A tryptophan in a loop of the target lies between the two helices of a small binder, with a proline and a second tryptophan next to it and charged side chains all around. The target is a ParB/Sulfiredoxin domain-containing protein from Candidatus Poseidoniales, and the binder is 64 residues long. Every structure here is computed, and every gain, loss or tie is an estimate rather than a measurement.

Target sequence: MGIDAYMMSNLPPINNSELFSNGDMEWSLINIDILLPHEETIPTRLQEMREKLVKQGFFHKPILIDKTTKTILDGHHKYRASIELNLNLIPVIEVEYLNNDNIKLELWPWSDFSNVTKQDVLLWAQSHRLYPPKTTRHTVDFLIPRIRIPLADLANSITI

Starting binder: QTEDEEREEDRLENAMWELFKERYLELKEKAKENEGSEEYERYEEEKRRLKKIMIEFMDDYKDN

Backbone model:
């Protein structure tokens, strides 16, 4: 595809550092390639997520990441689906994950792990290791903003 | 959908999570206590069904 090569060679990272506000939380568009996953996806749920994104034609909730390490905290299926759809950008909420009582980490009850700390999650991701699917559960005490970003805007390096 | 409605849905999701988690852990312990008996398979099947429900329910809330 000539357009993809052209866009990669001529585009600055647009809006990667720009913050947007919709409700109480700020969100931004970030280069999907700098994100680090920490958990595997479930293949059937991943396929369902990909099909849902294509059918809707827009991204309606940002994923949650650690600001410092770019580790994905919540939204692995959206992340993997976005890669499979060849998106260059993904909407994110960046949080200070460590020492932050607004972000709660729990384990799903079927996890074979007995003690996973926030530091373990970050070290796992930085080591390019993935926990089994549905191992960690992250909850927040704030509302995730609803957004409406067309997938076409996320597939282009130039965002409006 | 209003912010109040979204907060209430989040509260409901968290309440359901705690109930599902507590029941799953109870089934896990009952299965462990009955290892080697006929009741083991019943607890394991109930546990598998609950896991499926938990995944489907929690994913639907997050993806909504």
């Amino acid at each position: 595809m000539g357009i993809d090569a052209y866009m990669m060679s001529n585009l600055p990272p647009i809006n990667n550092s720009e913050l947007f506000s919709n409700g109480d939380m700020e969100w931004s568009l970030i280069n999907i390639d700098i994100l680090l996953p920490h958990e595997e996806t479930i293949p059937t749920r991943l396929q369902e997520m990909r099909e849902k994104l294509v059918k809707q034609g827009f991204f309606h909730k940002p994923i949650l990441i650690d600001k410092t390490t770019k580790t994905i905290l919540d939204g692995h299926h959206k992340y993997r689906a976005s890669i499979e759809l060849n998106l260059n950008l993904i909407p994110v909420i960046e949080v200070e994950y460590l020492n932050n009582d607004n972000i709660k980490l729990e384990l799903w009850p079927w996890s074979d792990f007995s003690n996973v700390t926030k530091q373990d999650v970050l070290l796992w991701a930085q080591s390019h290791r993935l926990y089994p699917p549905k191992t960690t559960r992250h909850t927040v005490d704030f509302l995730i903003p609803r957004i409406r970003i067309p997938l076409a805007d996320l597939a282009n390096s130039i965002t409006i | 959908q209003t912010e109040d409605e979204e907060r209430e849905e989040d509260r409901l999701e968290n309440a359901m999570w705690e109930l599902f988690k507590e029941r799953y852990l109870e089934l896990k312990e009952k299965a462990k206590e009955n290892e080697g008996s006929e009741e083991y398979e019943r607890y394991e099947e109930e546990k598998r069904r609950l896991k499926k429900i938990m995944i489907e329910f929690m994913d639907d809330y997050k993806d909504n």

The loop in question runs through the target's Trp108, Pro109 and Trp110. Each trial makes a few substitutions in the incumbent, the best binder so far, and is compared with it.

The first trial combines K51T and K62P in the binder's second helix. Lys51 rests on the target's Trp110, while Lys62 forms a salt bridge with target Asp74 and a hydrogen bond to the His138 backbone. The pair comes out far behind in the prediction. Thr51 still meets Trp110, but Pro62 gives up both polar links and only grazes target Met49 and Lys52. Proline may also distort the helix, though the threonine could share the blame.

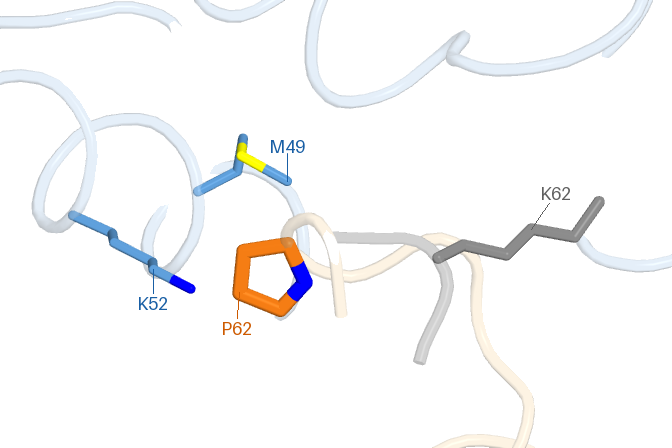
K62P near target Met49 and Lys52, with the old binder laid onto the new pose, the old side chain gray, the new one orange and target residues blue. Only one of the repeated predictions is pictured each time, with dashes for its possible hydrogen bonds; some don't hold up in repeat predictions, and the text doesn't count them.

K51Q and K62R change the same lysines, and D60G removes an aspartate paired with the target's Arg45. Predicted affinity holds level, so the incumbent stays. Gln51 keeps the Trp110 contact, and Arg62 preserves the links to Asp74 and His138 despite nearing the target's positive Arg137. The salt bridge from position 60 appears dispensable.

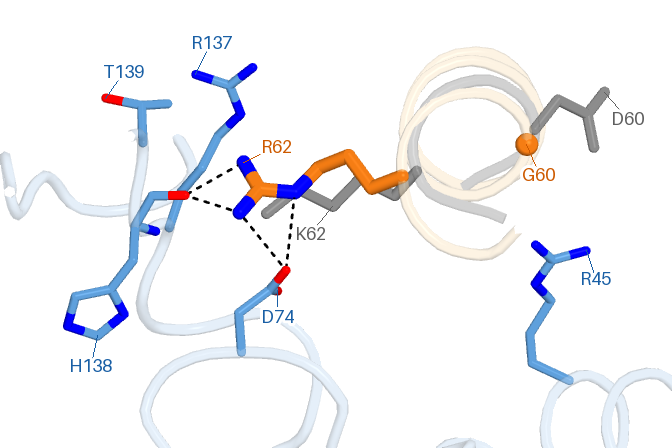
K62R and D60G with target Arg45, Asp74, Arg137 and His138.

In the binder's first helix, L25F and K28R replace a leucine lying against target Pro109 and a lysine that hardly reaches it. The result is a tie in silico. Phe25 sits on the proline as leucine did, and Arg28 adds a hydrogen bond to its backbone. An exposed hydrogen bond competes with water, which may be why it brings no clear gain.

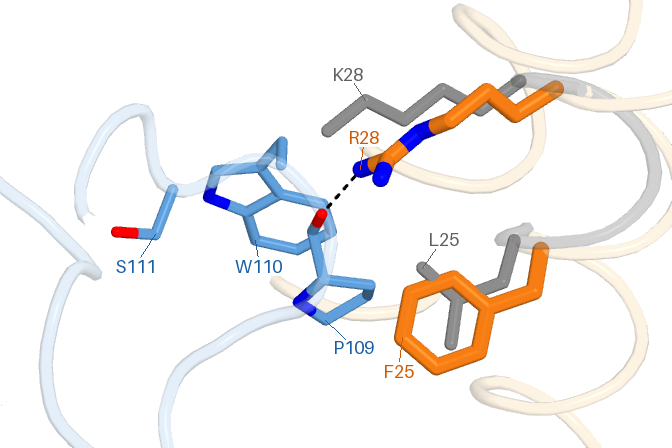
L25F and K28R beside target Pro109 and Trp110.

F20M and Y61I exchange two binder aromatics: Phe20 has no steady contact with the target, and Tyr61 just brushes its Lys61. The variant underperforms in silico. Neither replacement engages the target any further, yet the binder's Met54 loses target Trp108 and its Ile55 loses target Ile42. Perhaps the aromatics help position the helices, since direct contacts explain little.

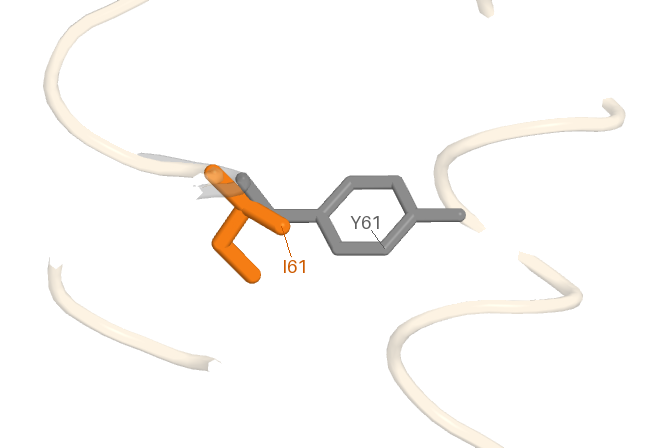
Y61I, with the old binder laid onto the new pose and no target residue close enough to draw.

Next, K21R, D60N and K62E alter binder residues that form salt bridges with the target's Glu106, Arg45 and Asp74, respectively. The prediction scarcely moves, and nothing is carried forward. All of those bridges disappear, but Arg21 stays on Pro109, and Glu62, although close to the like-charged Asp74, pairs with target Lys134. This mixed surface apparently offers partners for either charge.

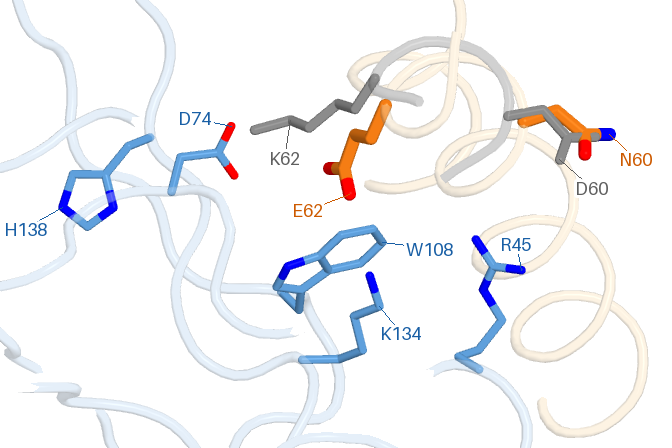
K62E and D60N with target Arg45, Asp74 and Lys134.

N14E, W17Y and Y24F all fall in the first helix. Asn14 only skims target Arg137 and Thr139; Trp17 lies against Trp108 and Arg137 and hydrogen-bonds to Glu106; Tyr24 covers Pro109 and Trp110. Together the substitutions are expected to enhance affinity, and this design becomes the incumbent. Tyr17 and Phe24 preserve the aromatic packing, while Glu14 gains a salt bridge to Arg137, albeit near the negative Glu106. That bridge is a plausible cause, but this trial cannot separate the three changes.

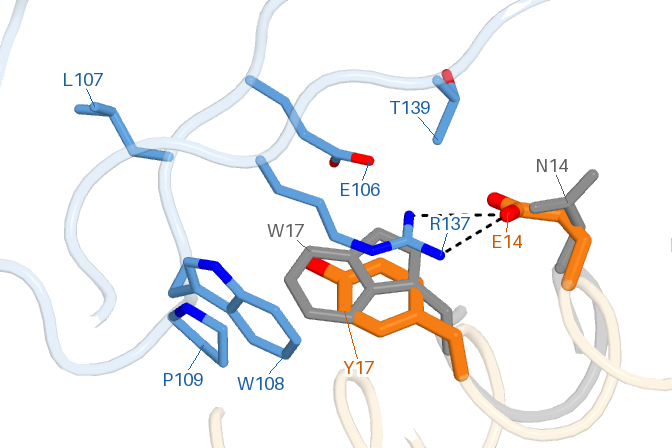
W17Y and N14E among target Glu106, Trp108, Pro109 and Arg137.

On this new background come K21D, Y61F and K62R. The binder's Lys21 pairs with target Glu106, its Tyr61 is at the fringe of the interface, and its Lys62 pairs with target Asp74. The variant underperforms by a wide margin in silico. Asp21 reaches Arg137 but puts a negative charge beside Glu106. Arg62 keeps its bridge and was tolerated earlier, so suspicion falls on that repulsion or on the loss of the Tyr61 hydroxyl.

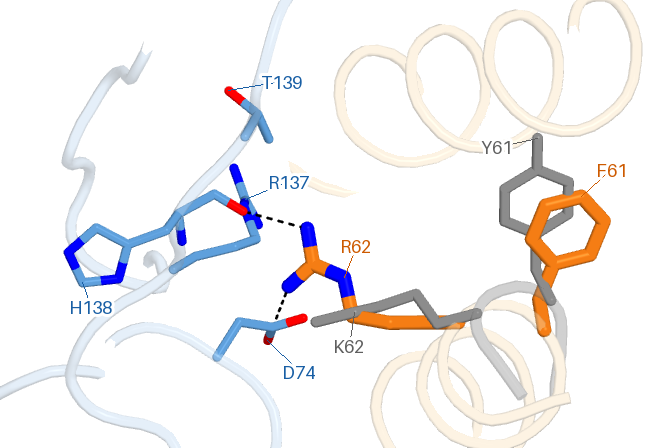
K62R and Y61F with target Asp74, Arg137 and His138 nearby.

F24N and Y61E replace the binder ring covering target Pro109 and Trp110 and, again, the peripheral tyrosine. They are expected to reduce affinity sharply. Asn24 retains Pro109 but loses Trp110, Glu61 finds no steady partner, and the whole binder shifts. A small amide is probably a poor cover for this nonpolar patch, though position 61 may contribute too.

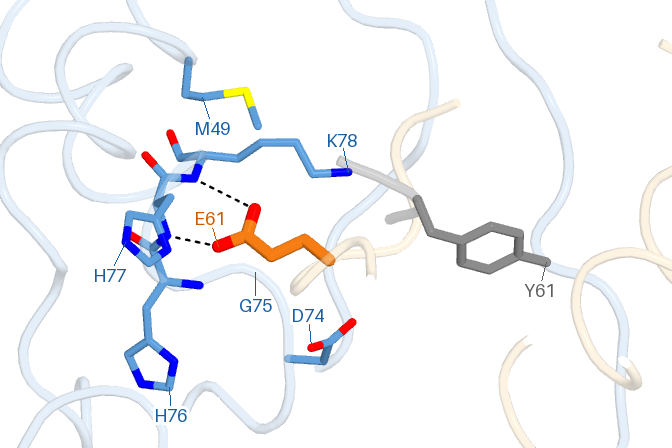
Y61E near target Met49, Asp74 and Lys78, with the old binder laid onto the new pose.

Another trial brings together E6N, Y17M and I55Y. Glu6 touches target Leu143 and pairs with Arg146, Tyr17 lies on Glu106, Trp108 and Arg137, and Ile55 nestles among Ile42, Trp110 and Lys134. The prediction puts this design far behind. Asn6 loses the salt bridge, and Met17 holds only Trp108, suggesting that a flat ring spans the spot better. Tyr55 keeps the isoleucine's partners, but its bulk may pull the neighboring Met54 off target Pro109.

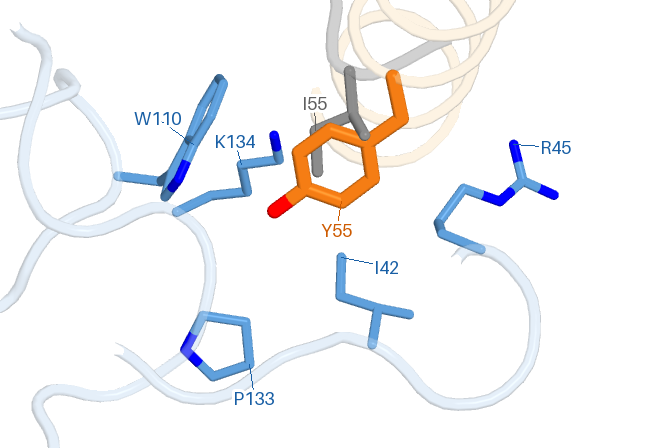
I55Y among target Ile42, Trp110 and Lys134.

Y17W and F24Y restore the binder's original rings, where Tyr17 meets target Glu106, Trp108 and Arg137 and Phe24 meets Pro109 and Trp110. The variant draws level in the prediction, and the incumbent stands. The packing persists, and Trp17 regains its hydrogen bond to Glu106. Since only N14E now distinguishes this variant from the start, Glu14 is the likely source of the earlier gain.

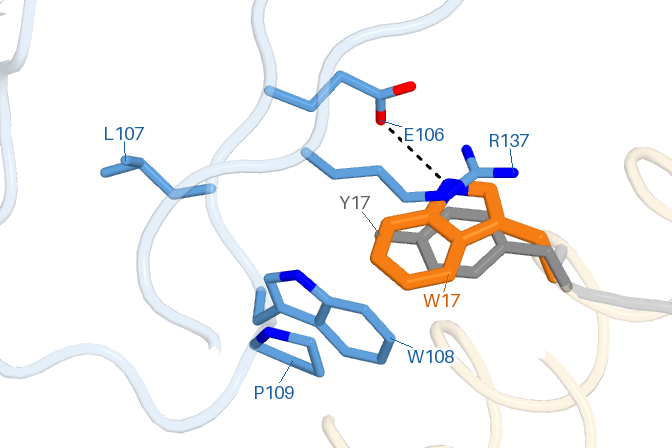
Y17W with target Glu106, Trp108 and Arg137.

D10E lengthens a binder aspartate that barely reaches target Leu143, and M58S shortens a methionine resting on Trp108. This pair outperforms the incumbent in silico and takes its place. Glu10 lightly brushes target Val140, Phe142 and Leu143, Ser58 still touches Trp108, and the binder's Glu14 no longer sits close to Glu106. Eased repulsion or a closer fit around the tryptophan could help, but the contacts give no firm explanation, and neither substitution is tested alone.

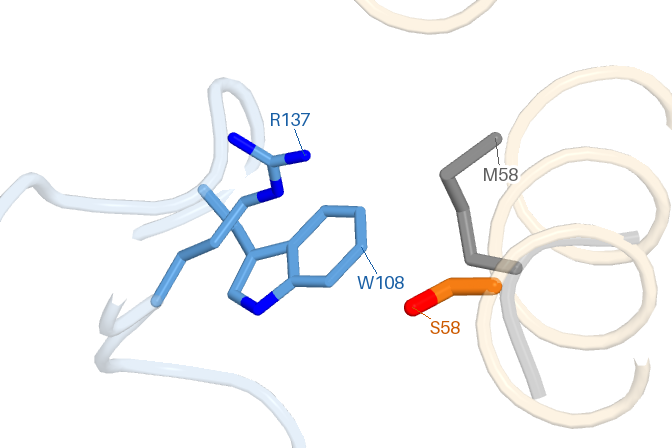
M58S beside target Trp108 and Arg137.

R7A, Y17E and K62D follow. Arg7 leans on target Leu143, Tyr17 on Trp108 and Arg137, and Lys62 pairs with Asp74. Expected affinity drops steeply. The model cannot place this binder with confidence, so its new contacts are unknown. Losing the ring at 17 while bringing acids toward Glu106 and Asp74 is a plausible cause, although glutamate at 62 was tolerated.

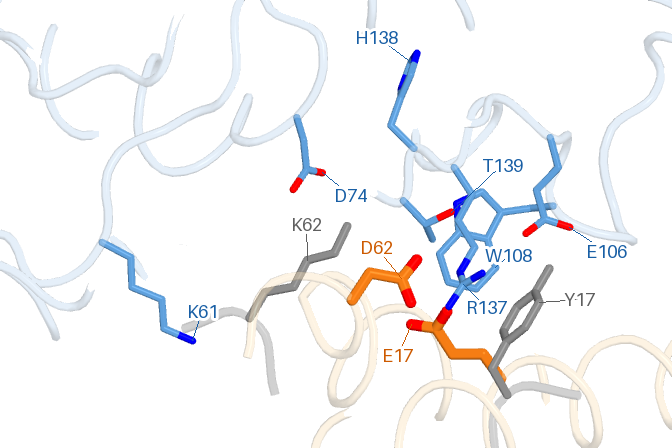
Y17E and K62D laid onto the earlier design's pose, with target Asp74, Glu106, Trp108 and Arg137.

E56K reverses a binder charge just within reach of target Arg45, and N64H replaces the terminal residue, which makes a backbone hydrogen bond with Arg146. The design comes out well behind in the prediction. Lys56 has no steady partner, His64 merely grazes target Lys52 and Gln56, and the binder's Met54 and Ile55 slip off Trp108 and Ile42. Positive charge near Arg45 may unsettle the second helix.

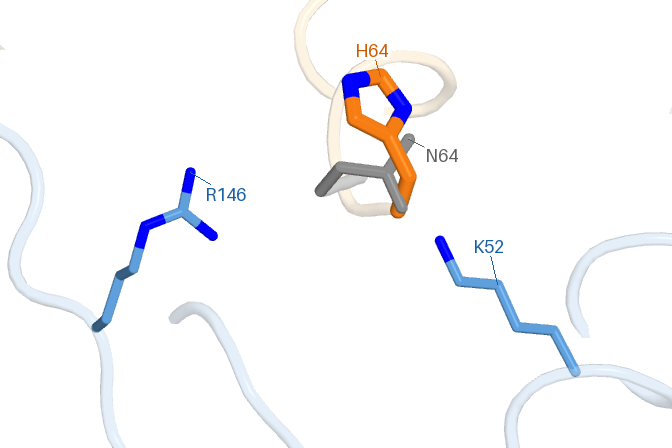
N64H with target Lys52 and Arg146.

R7K, K51Y and I55F change binder residues that touch, in turn, target Leu143, Trp110, and the cluster of Ile42, Trp110 and Lys134. A large loss of affinity is predicted. Lys7 and Tyr51 keep their partners, but Phe55 trades Trp110 for Arg45. Both trials with a ring at 55 have now fared badly, hinting that the space suits isoleucine, though other substitutions accompanied each.

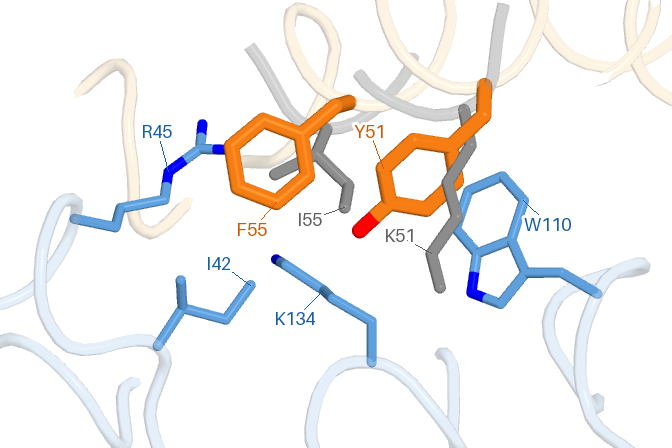
I55F and K51Y around target Ile42, Arg45, Trp110 and Lys134.

Then come E14F, K51M and D59K. Glu14 pairs with target Arg137, Lys51 lies on Trp110, and Asp59 bridges Arg45 and Lys134. In silico, the variant heavily underperforms. Met51 stays on Trp110, but Phe14 makes no steady contact, and Lys59 faces the like-charged Arg45, albeit with a new bridge to target Glu48. Removing acids from these basic patches is the likeliest cost.

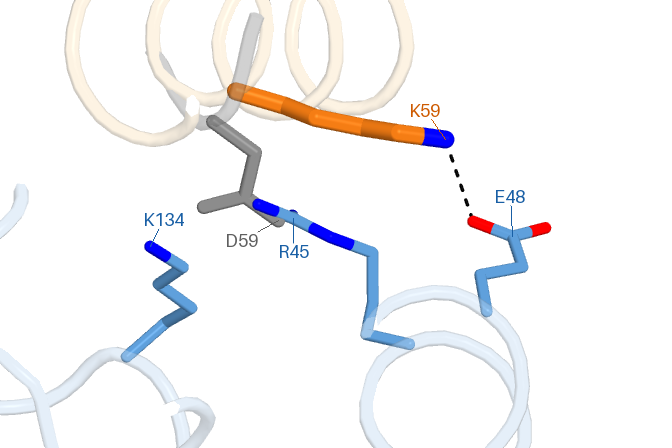
D59K with target Arg45, Glu48 and Lys134.

L25F, K51V and D63F replace binder residues on target Pro109, Trp110 and Met49, respectively; Asp63 also makes a backbone hydrogen bond with target Lys52. The combination is expected to reduce affinity. Those packing contacts survive and Phe63 adds target Lys78, but the hydrogen bond goes, as does the binder's Glu13 bridge to Arg137. With Phe25 tolerated before, the cause may be the lost acid at 63 or valine's weak preference for helices.

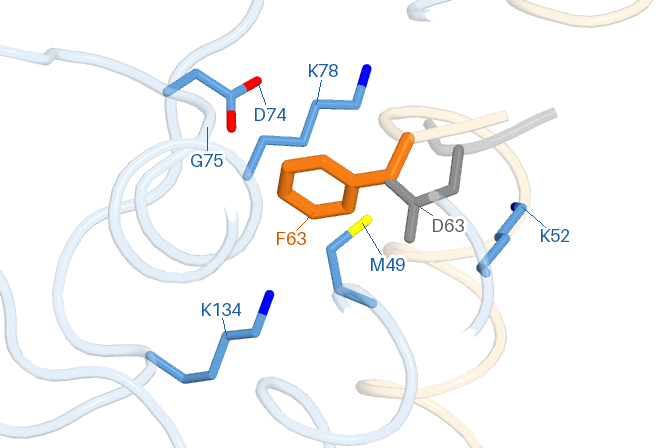
D63F near target Met49, Lys52 and Lys78.

Y40S removes a binder ring with no steady target contact, while E56K again reverses the charge at the edge of target Arg45. The pair falls far behind in the prediction. Neither new side chain holds the target, the pose shifts, and Met54 and Ile55 again lose Trp108 and Ile42. The repeated pattern points toward Lys56, though Ser40 could also loosen the binder's fold.

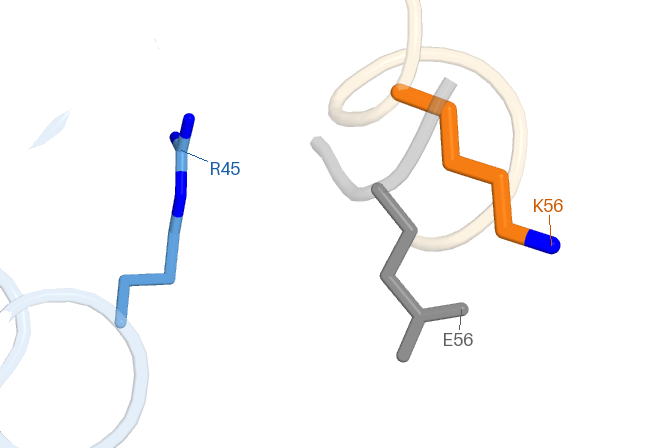
E56K with target Arg45.

The best design overall carries D10E, N14E, W17Y, Y24F and M58S. It comes out far ahead of the start in the prediction, with a confidently modelled interface.

Final binder: QTEDEEREEERLEEAMYELFKERFLELKEKAKENEGSEEYERYEEEKRRLKKIMIEFSDDYKDN

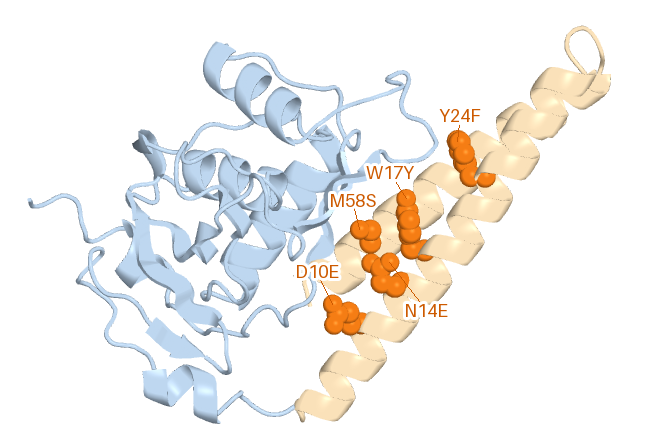
The final complex, with the target pale blue, the binder pale orange and side chains that differ from the start as orange spheres.

The predictions favor a binder that covers the target's Trp108, Pro109 and Trp110 with rings and aliphatic side chains. That means tyrosine or tryptophan at binder position 17 and phenylalanine or tyrosine at 24, supported by Leu25, Met54 and Ile55, with a small serine sufficient at 58. Around this center they favor acids facing the target's bases: Glu13 and Glu14 toward Arg137, and Asp59 toward Arg45 and Lys134. Binder positions 60 and 62 are more forgiving.

The changes to avoid are less certain, because each came with others. The predictions disfavor losing the rings at binder positions 17 and 24, adding one at 55, placing lysine at 56 or 59 near target Arg45, placing aspartate at 21 beside target Glu106, and putting proline or aspartate at 62. They also favor keeping the binder's Tyr61: it hardly touches the target, yet every variant that replaces it comes out behind.